A design review of a nanobody against a SnoaL-like domain protein from Bacillales

The surface covered by this binder is a mixed one: a helix studded with arginines but broken by greasy side chains, bordered by loops that are largely nonpolar. The target is a SnoaL-like domain-containing protein from Bacillales, and the binder is a nanobody of 119 residues. Nothing here was tested at the bench; the structures and every effect on binding are a model's predictions.

Target sequence: MEKSLDSVQSRTSEVFDAFRHALETGDTADFLKQVTEDFHFFVPLPLEGWNHKQEGKGRFEELVRFERSVFQMQLTPLIVLEDDDNGMVVFRSEGSLNGRHFSNELAIVFEFEGERTRCFREYVGMPLKNYENP
Starting binder sequence: EVQLLESGGGLVQPGGSLRLSCAASGRVFGDFTAAWFRQAPGKERELVSEIDSSHNTYYADSVKGRFTISRDNSKNTLYLQMNSLKPEDTAVYYCNAGLRLYDEDIQYWGQGTLVTVSS

Here is the predicted structure of the unmutated complex.
């Protein structure tokens, strides 16, 4: 068990919890109320539509709908770090893809502007691996 | 999970037209390669047409110039406009959405809609 640092890094934990809620349930409301008008993001999907800068709240809603149509996933935070301008969460993603179990680890960096998120950048730390039928 | 539902099939005379639609329950046609396949009785399923996420299209030689594939991403719907229909076009038409992601070949299929071209 990794203990969260939530009491020290509540801004980062709060935005990650909203991000997780969006991907796990489809409910984007808590996340989107925490972003700036010029919000943009980067995801590590190796697809032409997603392998570049993504702009806006509506595009994030499209991301969530796309990911939920392809993945069934649960996210577990492992490490939370924050400085004045940035928050970082290393997390594990587990679930199913095309009927097969998967697990990987990622990092997400939130770039803050005050209490709002201006940008997030998501990185693969451990590549996706299928664990069907060991 | 993605579900695909075709509509627009029916009975039509040779030379006639039909428009097939395929509605998707998830965000699919913006990110997947969308396609129409058909299967005539006693035949193998064959690719009729496809349109990828970059709007590049493919048509089987047997339908070029007569069929037009399109999609409306705002409605999450795939279309096939079928003109100058021939008895040889009689088949069950299937909507398909495909995506190669990592080592997975993800495919979704509709249940099909029957097109009959007969006098």
């Amino acid at each position: 068990m990794e203990k969260s640092l939530d009491s020290v890094q509540s801004r980062t934990s709060e935005v990650f919890d909203a991000f997780r809620h969006a991907l796990e349930t489809g409910d984007t409301a808590d996340f989107l109320k925490q972003v700036t008008e010029d919000f943009h993001f980067f995801v590590p999907l190796p697809l032409e539509g997603w392998n570049h800068k993504q702009e806006g709240k509506g595009r994030f809603e499209e991301l969530v709908r796309f990911e939920r149509s392809v993945f069934q996933m649960q996210l577990t935070p492992l490490i939370v770090l924050e400085d004045d301008d940035n928050g970082m969460v290393v997390f594990r993603s587990e679930g199913s893809l095309n009927g097969r179990h998967f697990s990987n680890e990622l990092a997400i960096v939130f770039e803050f502007e005050g209490e709002r998120t201006r940008c997030f950048r998501e990185y693969v730390g451990m590549p996706l691996k299928n664990y069907e039928n060991p | 999970e993605v579900q695909l539902l075709e509509s627009g099939g029916g009975l039509v005379q040779p030379g006639g037209s039909l428009r097939l639609s395929c509605a998707a329950s998830g965000r699919v046609f913006g990110d997947f390669t969308a396609a129409w396949f058909r299967q005539a009785p006693g035949k193998e399923r064959e690719l009729v047409s496809e349109i990828d996420s970059s709007h590049n299209t493919y048509y089987a030689d047997s339908v070029k110039g007569r069929f037009t594939i399109s999609r409306d991403n705002s409605k999450n719907t795939l279309y096939l406009q079928m003109n100058s229909l021939k008895p040889e076009d009689t088949a069950v038409y299937y909507c398909n959405a495909g995506l190669r992601l990592y080592d997975e070949d993800i495919q979704y299929w509709g249940q099909g809609t029957l097109v009959t071209v007969s006098s």

On the target, the helix contributes Arg59, Glu62, Arg65, Phe66, Arg68, Ser69 and Val70. The loops contribute Pro44 to Glu48, Trp50, Phe71, Leu97, Asn98, Arg100 and Leu128. In the starting model, the binder's third loop did most of the work. Its Leu99, Leu101 and Tyr102 lay against the target's nonpolar loops, Glu104 paired with the target's Arg100, and Ile106 rested on Asn98. From the first loop, Phe32 covered the target's Phe66 and Val70, while Asp31 hydrogen-bonded to Trp50. In the second loop, Ser54 hydrogen-bonded to Glu48. This starting design was the first parent.

The first mutant carried Gly30Lys, in the binder's first loop. Gly30 had no steady contact with the target. Here binding to the target was predicted to be diminished by the replacement, and the parent stayed. The new lysine sat near the target's Arg59, and the binder's Arg27 lost its packing on Arg65. A likely reason is that a positive charge was added beside another, with no acidic partner engaged.

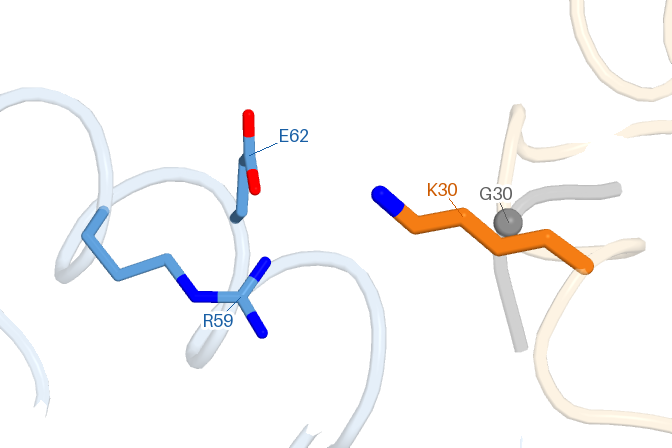
Gly30Lys in close-up, with the old side chain in gray, the new one in orange and the target's Arg59 and Glu62 in blue. Only one of the repeated predictions is pictured each time, with dashes for its possible hydrogen bonds; some don't hold up in repeat predictions, and the text doesn't count them.

The next mutant carried Phe32Trp. Phe32, also in the first loop, packed on the target's Phe66 and Val70. What Phe32Trp produced, where the target is concerned, was weaker predicted binding, so the parent was kept. The tryptophan still packed on both residues, and the binder's Arg27 now lay near the like charge of Arg65. The contacts alone do not account for the loss, though the larger ring may have suited the space less well.

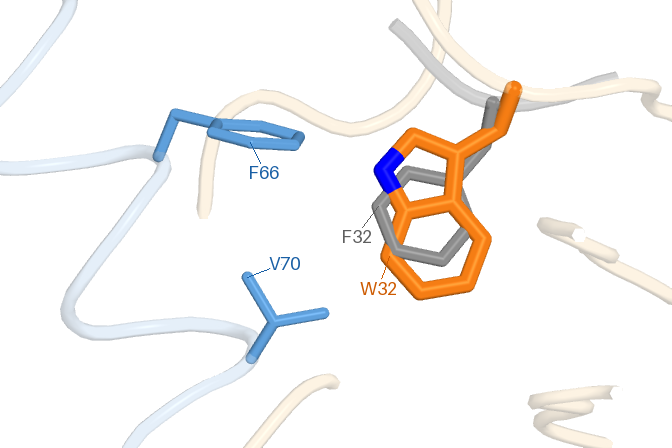
Phe32Trp in close-up, beside the target's Phe66 and Val70.

Phe32Thr changed the same position, putting a small, polar side chain where the phenylalanine had covered Phe66 and Val70. Introduced into this binder, it was a predicted setback for binding, and the parent was unchanged. The threonine held no steady contact with the target. The neighboring Asp31 gave up its hydrogen bond to Trp50, though it gained one to the backbone of Glu48. The probable cause is the loss of an aromatic side chain from a nonpolar patch.

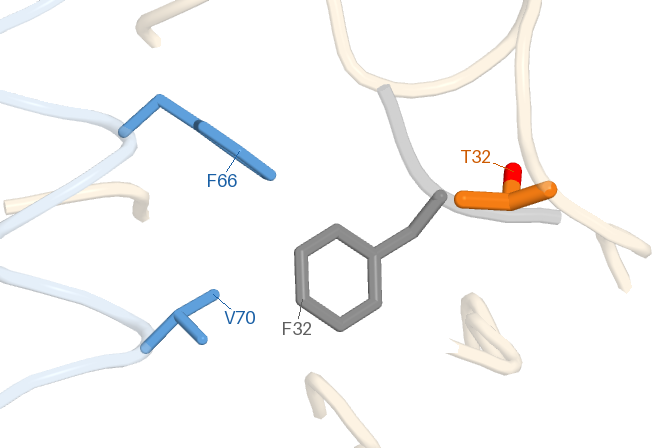
Phe32Thr in close-up, beside the target's Phe66 and Val70.

Tyr102Arg moved attention to the third loop. Tyr102 packed on the target's Pro46, Phe71 and Leu128. With the replacement, the association of this binder with the target seemed, in the model, to deteriorate badly, and the parent stayed. The arginine could not be placed reliably, so its contacts are unknown. A charged side chain is probably a poor substitute for an aromatic one among such nonpolar neighbors.

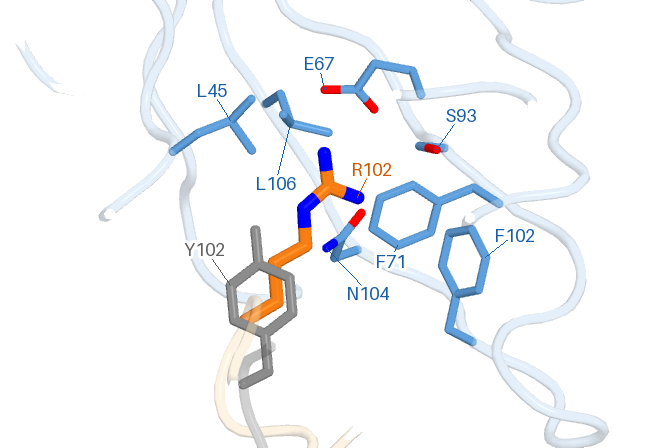
Tyr102Arg in close-up, with the target's Leu45, Glu67, Phe71, Ser93, Phe102, Asn104 and Leu106.

Phe29Leu exchanged one nonpolar side chain for a smaller one in the first loop. Phe29 had no steady contact with the target. With the binder carrying this replacement, the complex was predicted to be more stable, and Phe29Leu was carried forward into a new parent. Leu29 did not touch the target either, but its surroundings shifted. The binder's Val28 now packed on Arg65 and Ser69, and the backbone of Glu1 hydrogen-bonded to that of Ser69. Val2 lost its packing on Ser69, and Arg27 no longer lay near Arg59. The effect was therefore probably indirect, through the way the smaller side chain let the loop settle.

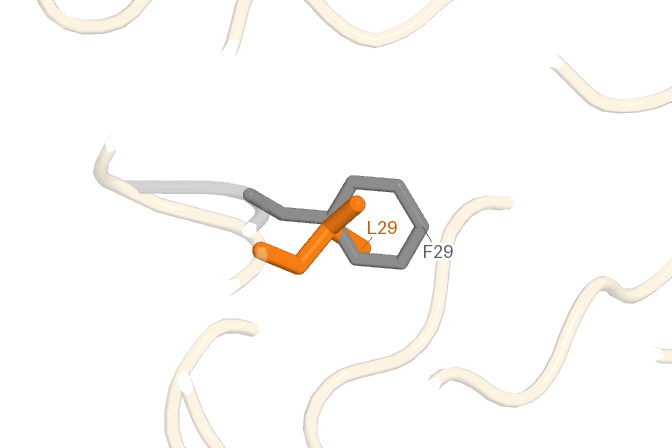
Phe29Leu in close-up, where no target residue lies close enough to be drawn.

Leu99Ile, in the third loop, was made on that new parent. Leu99 packed on the target's Leu47 and Phe66. Leu99Ile was a predicted loss for binding, and the parent was retained. The isoleucine kept both contacts, but the binder's Phe32 no longer packed on Val70. Since the two side chains are alike in size and polarity, the difference may lie in their shape.

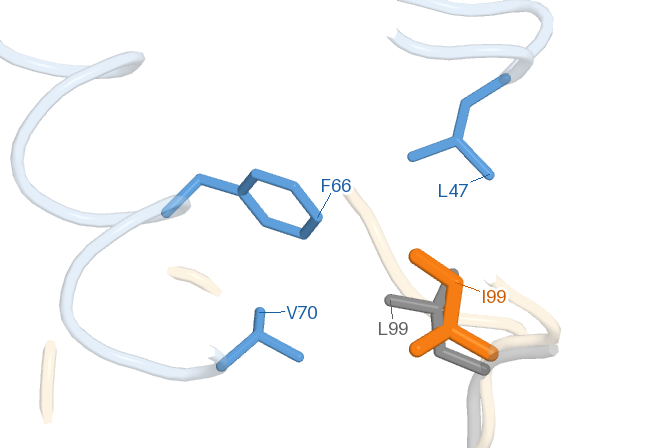
Leu99Ile in close-up, beside the target's Leu47, Phe66 and Val70.

Ile106Asp lay farther along the third loop. In the parent, Ile106 packed on the target's Val70 and Asn98. Here binding was predicted to be greatly diminished by the replacement, and the parent stood. No dependable position was found for the aspartate. A likely explanation is that a negative charge was poorly suited to a place beside nonpolar Val70.

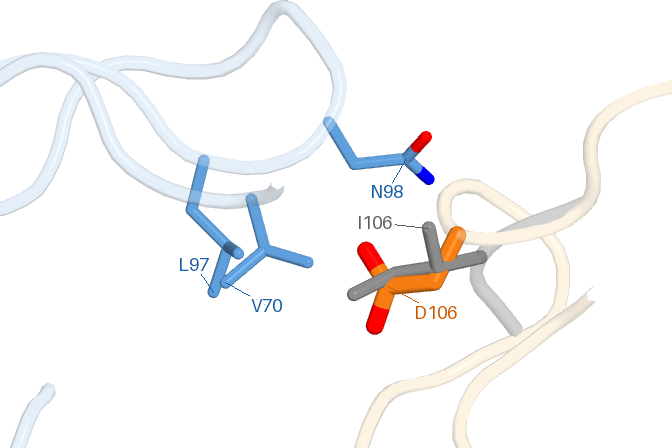
Ile106Asp in close-up, laid onto the parent's pose, with the target's Val70, Leu97 and Asn98.

Tyr102Arg was then made again, this time with Leu29 in the parent. Tyr102 now touched the target's Leu97 as well as Pro46, Phe71 and Leu128. What the replacement produced, where the target is concerned, was much weaker predicted binding, and the parent did not change. Again the arginine had no trustworthy placement. The earlier inference still fits: a charge was a poor exchange for an aromatic ring here.

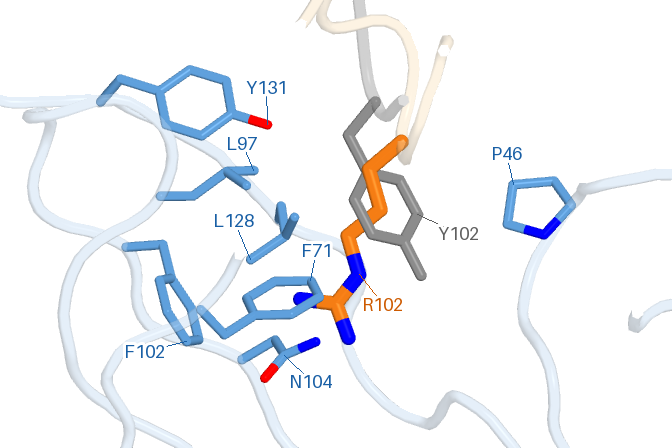
Tyr102Arg in the Leu29 parent, laid onto the parent's pose, with the target's Pro46, Phe71, Leu97, Phe102, Asn104, Leu128 and Tyr131.

Tyr102Glu put the opposite charge at the same position, in place of the same four contacts. Introduced into this binder, it was a severe predicted setback for binding, and the parent remained. The glutamate's position was also uncertain. With both signs of charge faring so badly, the problem seems to be charge itself, or the loss of the ring, rather than its sign.

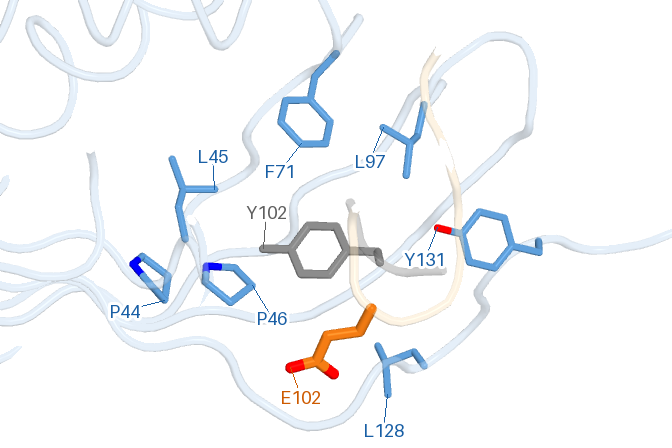
Tyr102Glu in close-up, with the target's Pro44, Leu45, Pro46, Phe71, Leu97, Leu128 and Tyr131.

Asp31Ile returned to the first loop. Asp31 hydrogen-bonded to the target's Trp50 and packed on Phe66. With Asp31Ile, the association of this binder with the target seemed, by prediction, to deteriorate sharply, and the parent was kept. The isoleucine could not be positioned with confidence. Its side chain cannot form a hydrogen bond, so losing the one to Trp50 is a reasonable suspect.

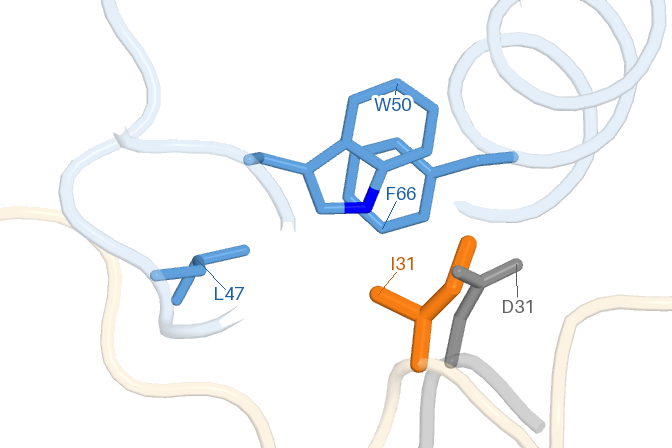
Asp31Ile in close-up, beside the target's Leu47, Trp50 and Phe66.

Gly30Lys was made once more, now beside Leu29 instead of Phe29. The glycine again had no steady contact with the target. With the binder carrying this replacement, the complex was predicted to be more stable, and Gly30Lys joined Phe29Leu in the parent. The lysine still lay near Arg59, but here it also formed a salt bridge with the target's Glu62. That pairing, absent when the same lysine was modelled beside Phe29, may have outweighed the repulsion.

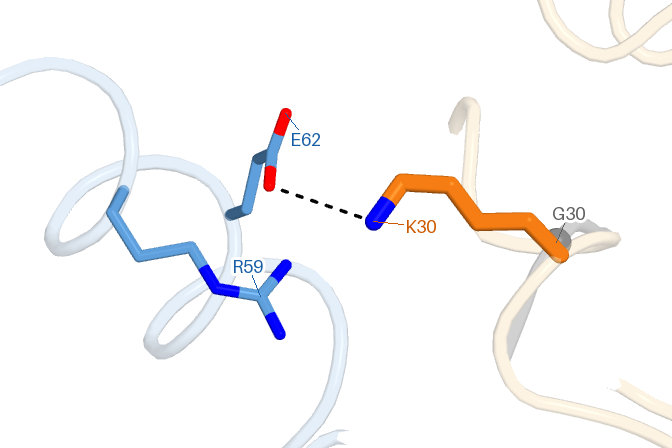
Gly30Lys in the Leu29 parent, beside the target's Arg59 and Glu62.

Lys30Thr replaced that lysine, with its Glu62 salt bridge and its nearness to Arg59, by a short, uncharged side chain. Lys30Thr was a predicted loss for binding, and the parent kept its lysine. The threonine made no steady contact, and the binder's Arg27 lost its packing on Arg65. The missing salt bridge is the likeliest reason.

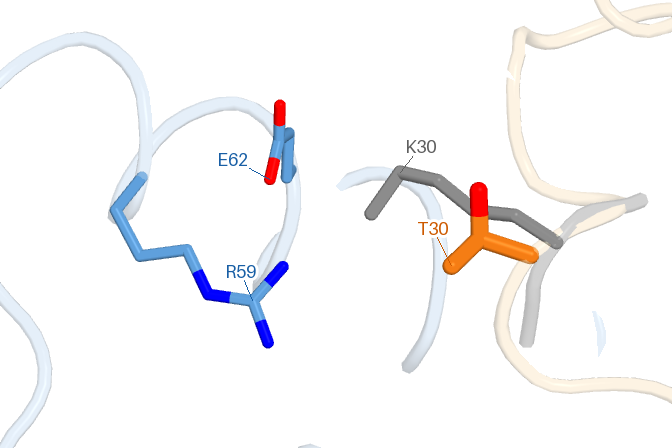
Lys30Thr in close-up, beside the target's Arg59 and Glu62.

Gly26Arg fell at the start of the first loop, where the glycine only grazed the target's Arg65. Here binding was predicted to be strongly diminished by the replacement, and the parent stayed. The arginine made only slight contact with Arg68 and Ser69. Bringing another positive charge toward a helix already rich in arginine probably hurt.

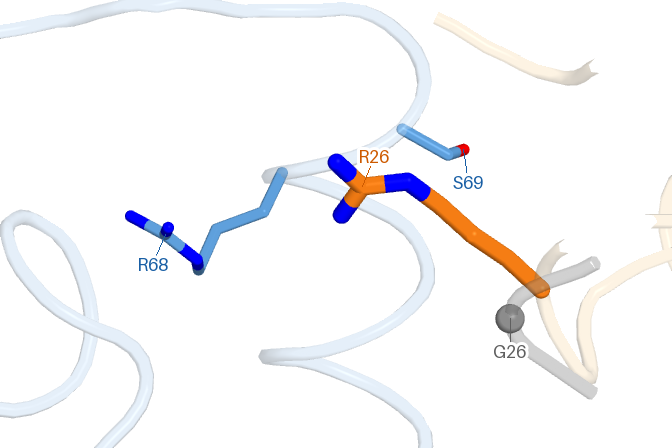
Gly26Arg in close-up, beside the target's Arg68 and Ser69.

Ile106Leu kept a nonpolar side chain of similar size against Val70 and Asn98. What it produced, where the target is concerned, was much weaker predicted binding, and the parent was unchanged. The leucine held both contacts and added Leu97. Nearby, Arg27 lost Arg65 and Phe32 lost Val70, while Val28 gained Phe66. These shifts do not clearly explain so large a drop.

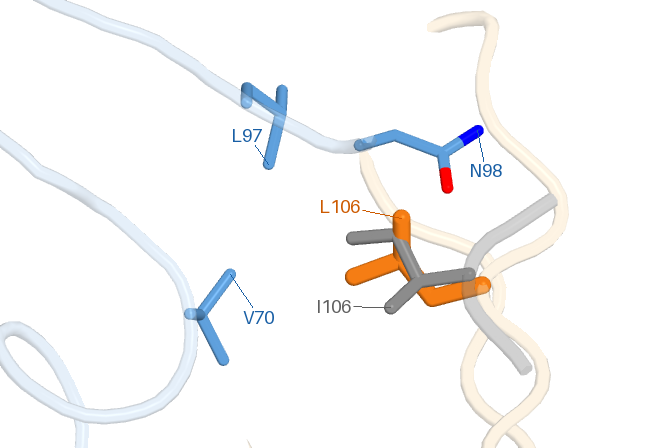
Ile106Leu in close-up, beside the target's Val70, Leu97 and Asn98.

Ile106Pro changed the same isoleucine, with the same two contacts, to proline. Introduced into this binder, it was a severe predicted setback for binding, and the parent stood. The proline had no reliable placement, so the contacts offer no explanation. Proline is itself nonpolar, so a change in polarity is not an obvious cause.

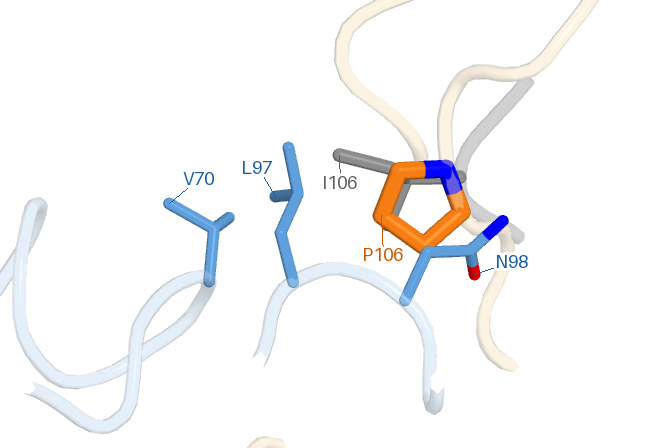
Ile106Pro in close-up, laid onto the parent's pose, with the target's Val70, Leu97 and Asn98.

The best design overall was therefore the parent carrying Phe29Leu and Gly30Lys, predicted to bind far better than the starting design. Its modelled interface deserves only moderate confidence.

Best binder sequence: EVQLLESGGGLVQPGGSLRLSCAASGRVLKDFTAAWFRQAPGKERELVSEIDSSHNTYYADSVKGRFTISRDNSKNTLYLQMNSLKPEDTAVYYCNAGLRLYDEDIQYWGQGTLVTVSS

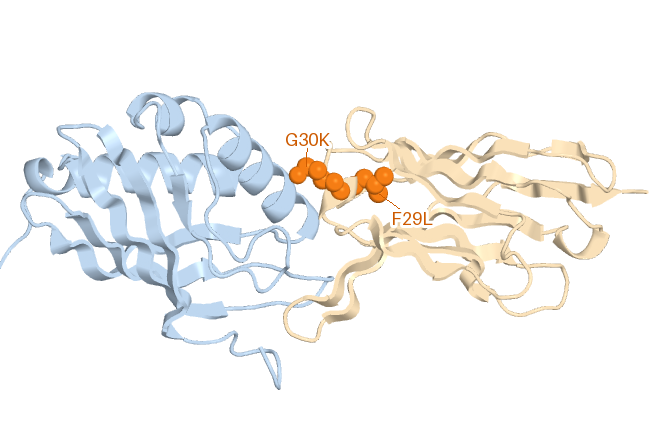
The whole complex, with the target in pale blue, the binder in pale orange and the side chains that differ from the start, at positions 29 and 30, as orange spheres.

For this target, the predictions favor a binder that meets the nonpolar loops with nonpolar side chains and places its charges only where a partner waits. At position 102, they favor tyrosine against Pro46, Phe71 and Leu128, and disfavor either charge. Position 106 was the least forgiving: isoleucine was preferred to aspartate, leucine and proline alike, so being nonpolar was not enough. Phenylalanine at 32 was preferred to both tryptophan and threonine, and leucine at 99 to isoleucine. At 31, aspartate was strongly preferred to isoleucine, in keeping with its hydrogen bond to Trp50.

Near the arginine-rich helix, a positive charge seems to need an acidic partner. Lysine at 30 was favored where it reached Glu62, but only with leucine at 29, and how the two depend on each other remains an inference. Arginine at 26 is best avoided. Glu104, paired with Arg100, and Leu101, Ser54 and Tyr108 also contribute modelled contacts, but no replacement was tried at any of them, so their importance remains open.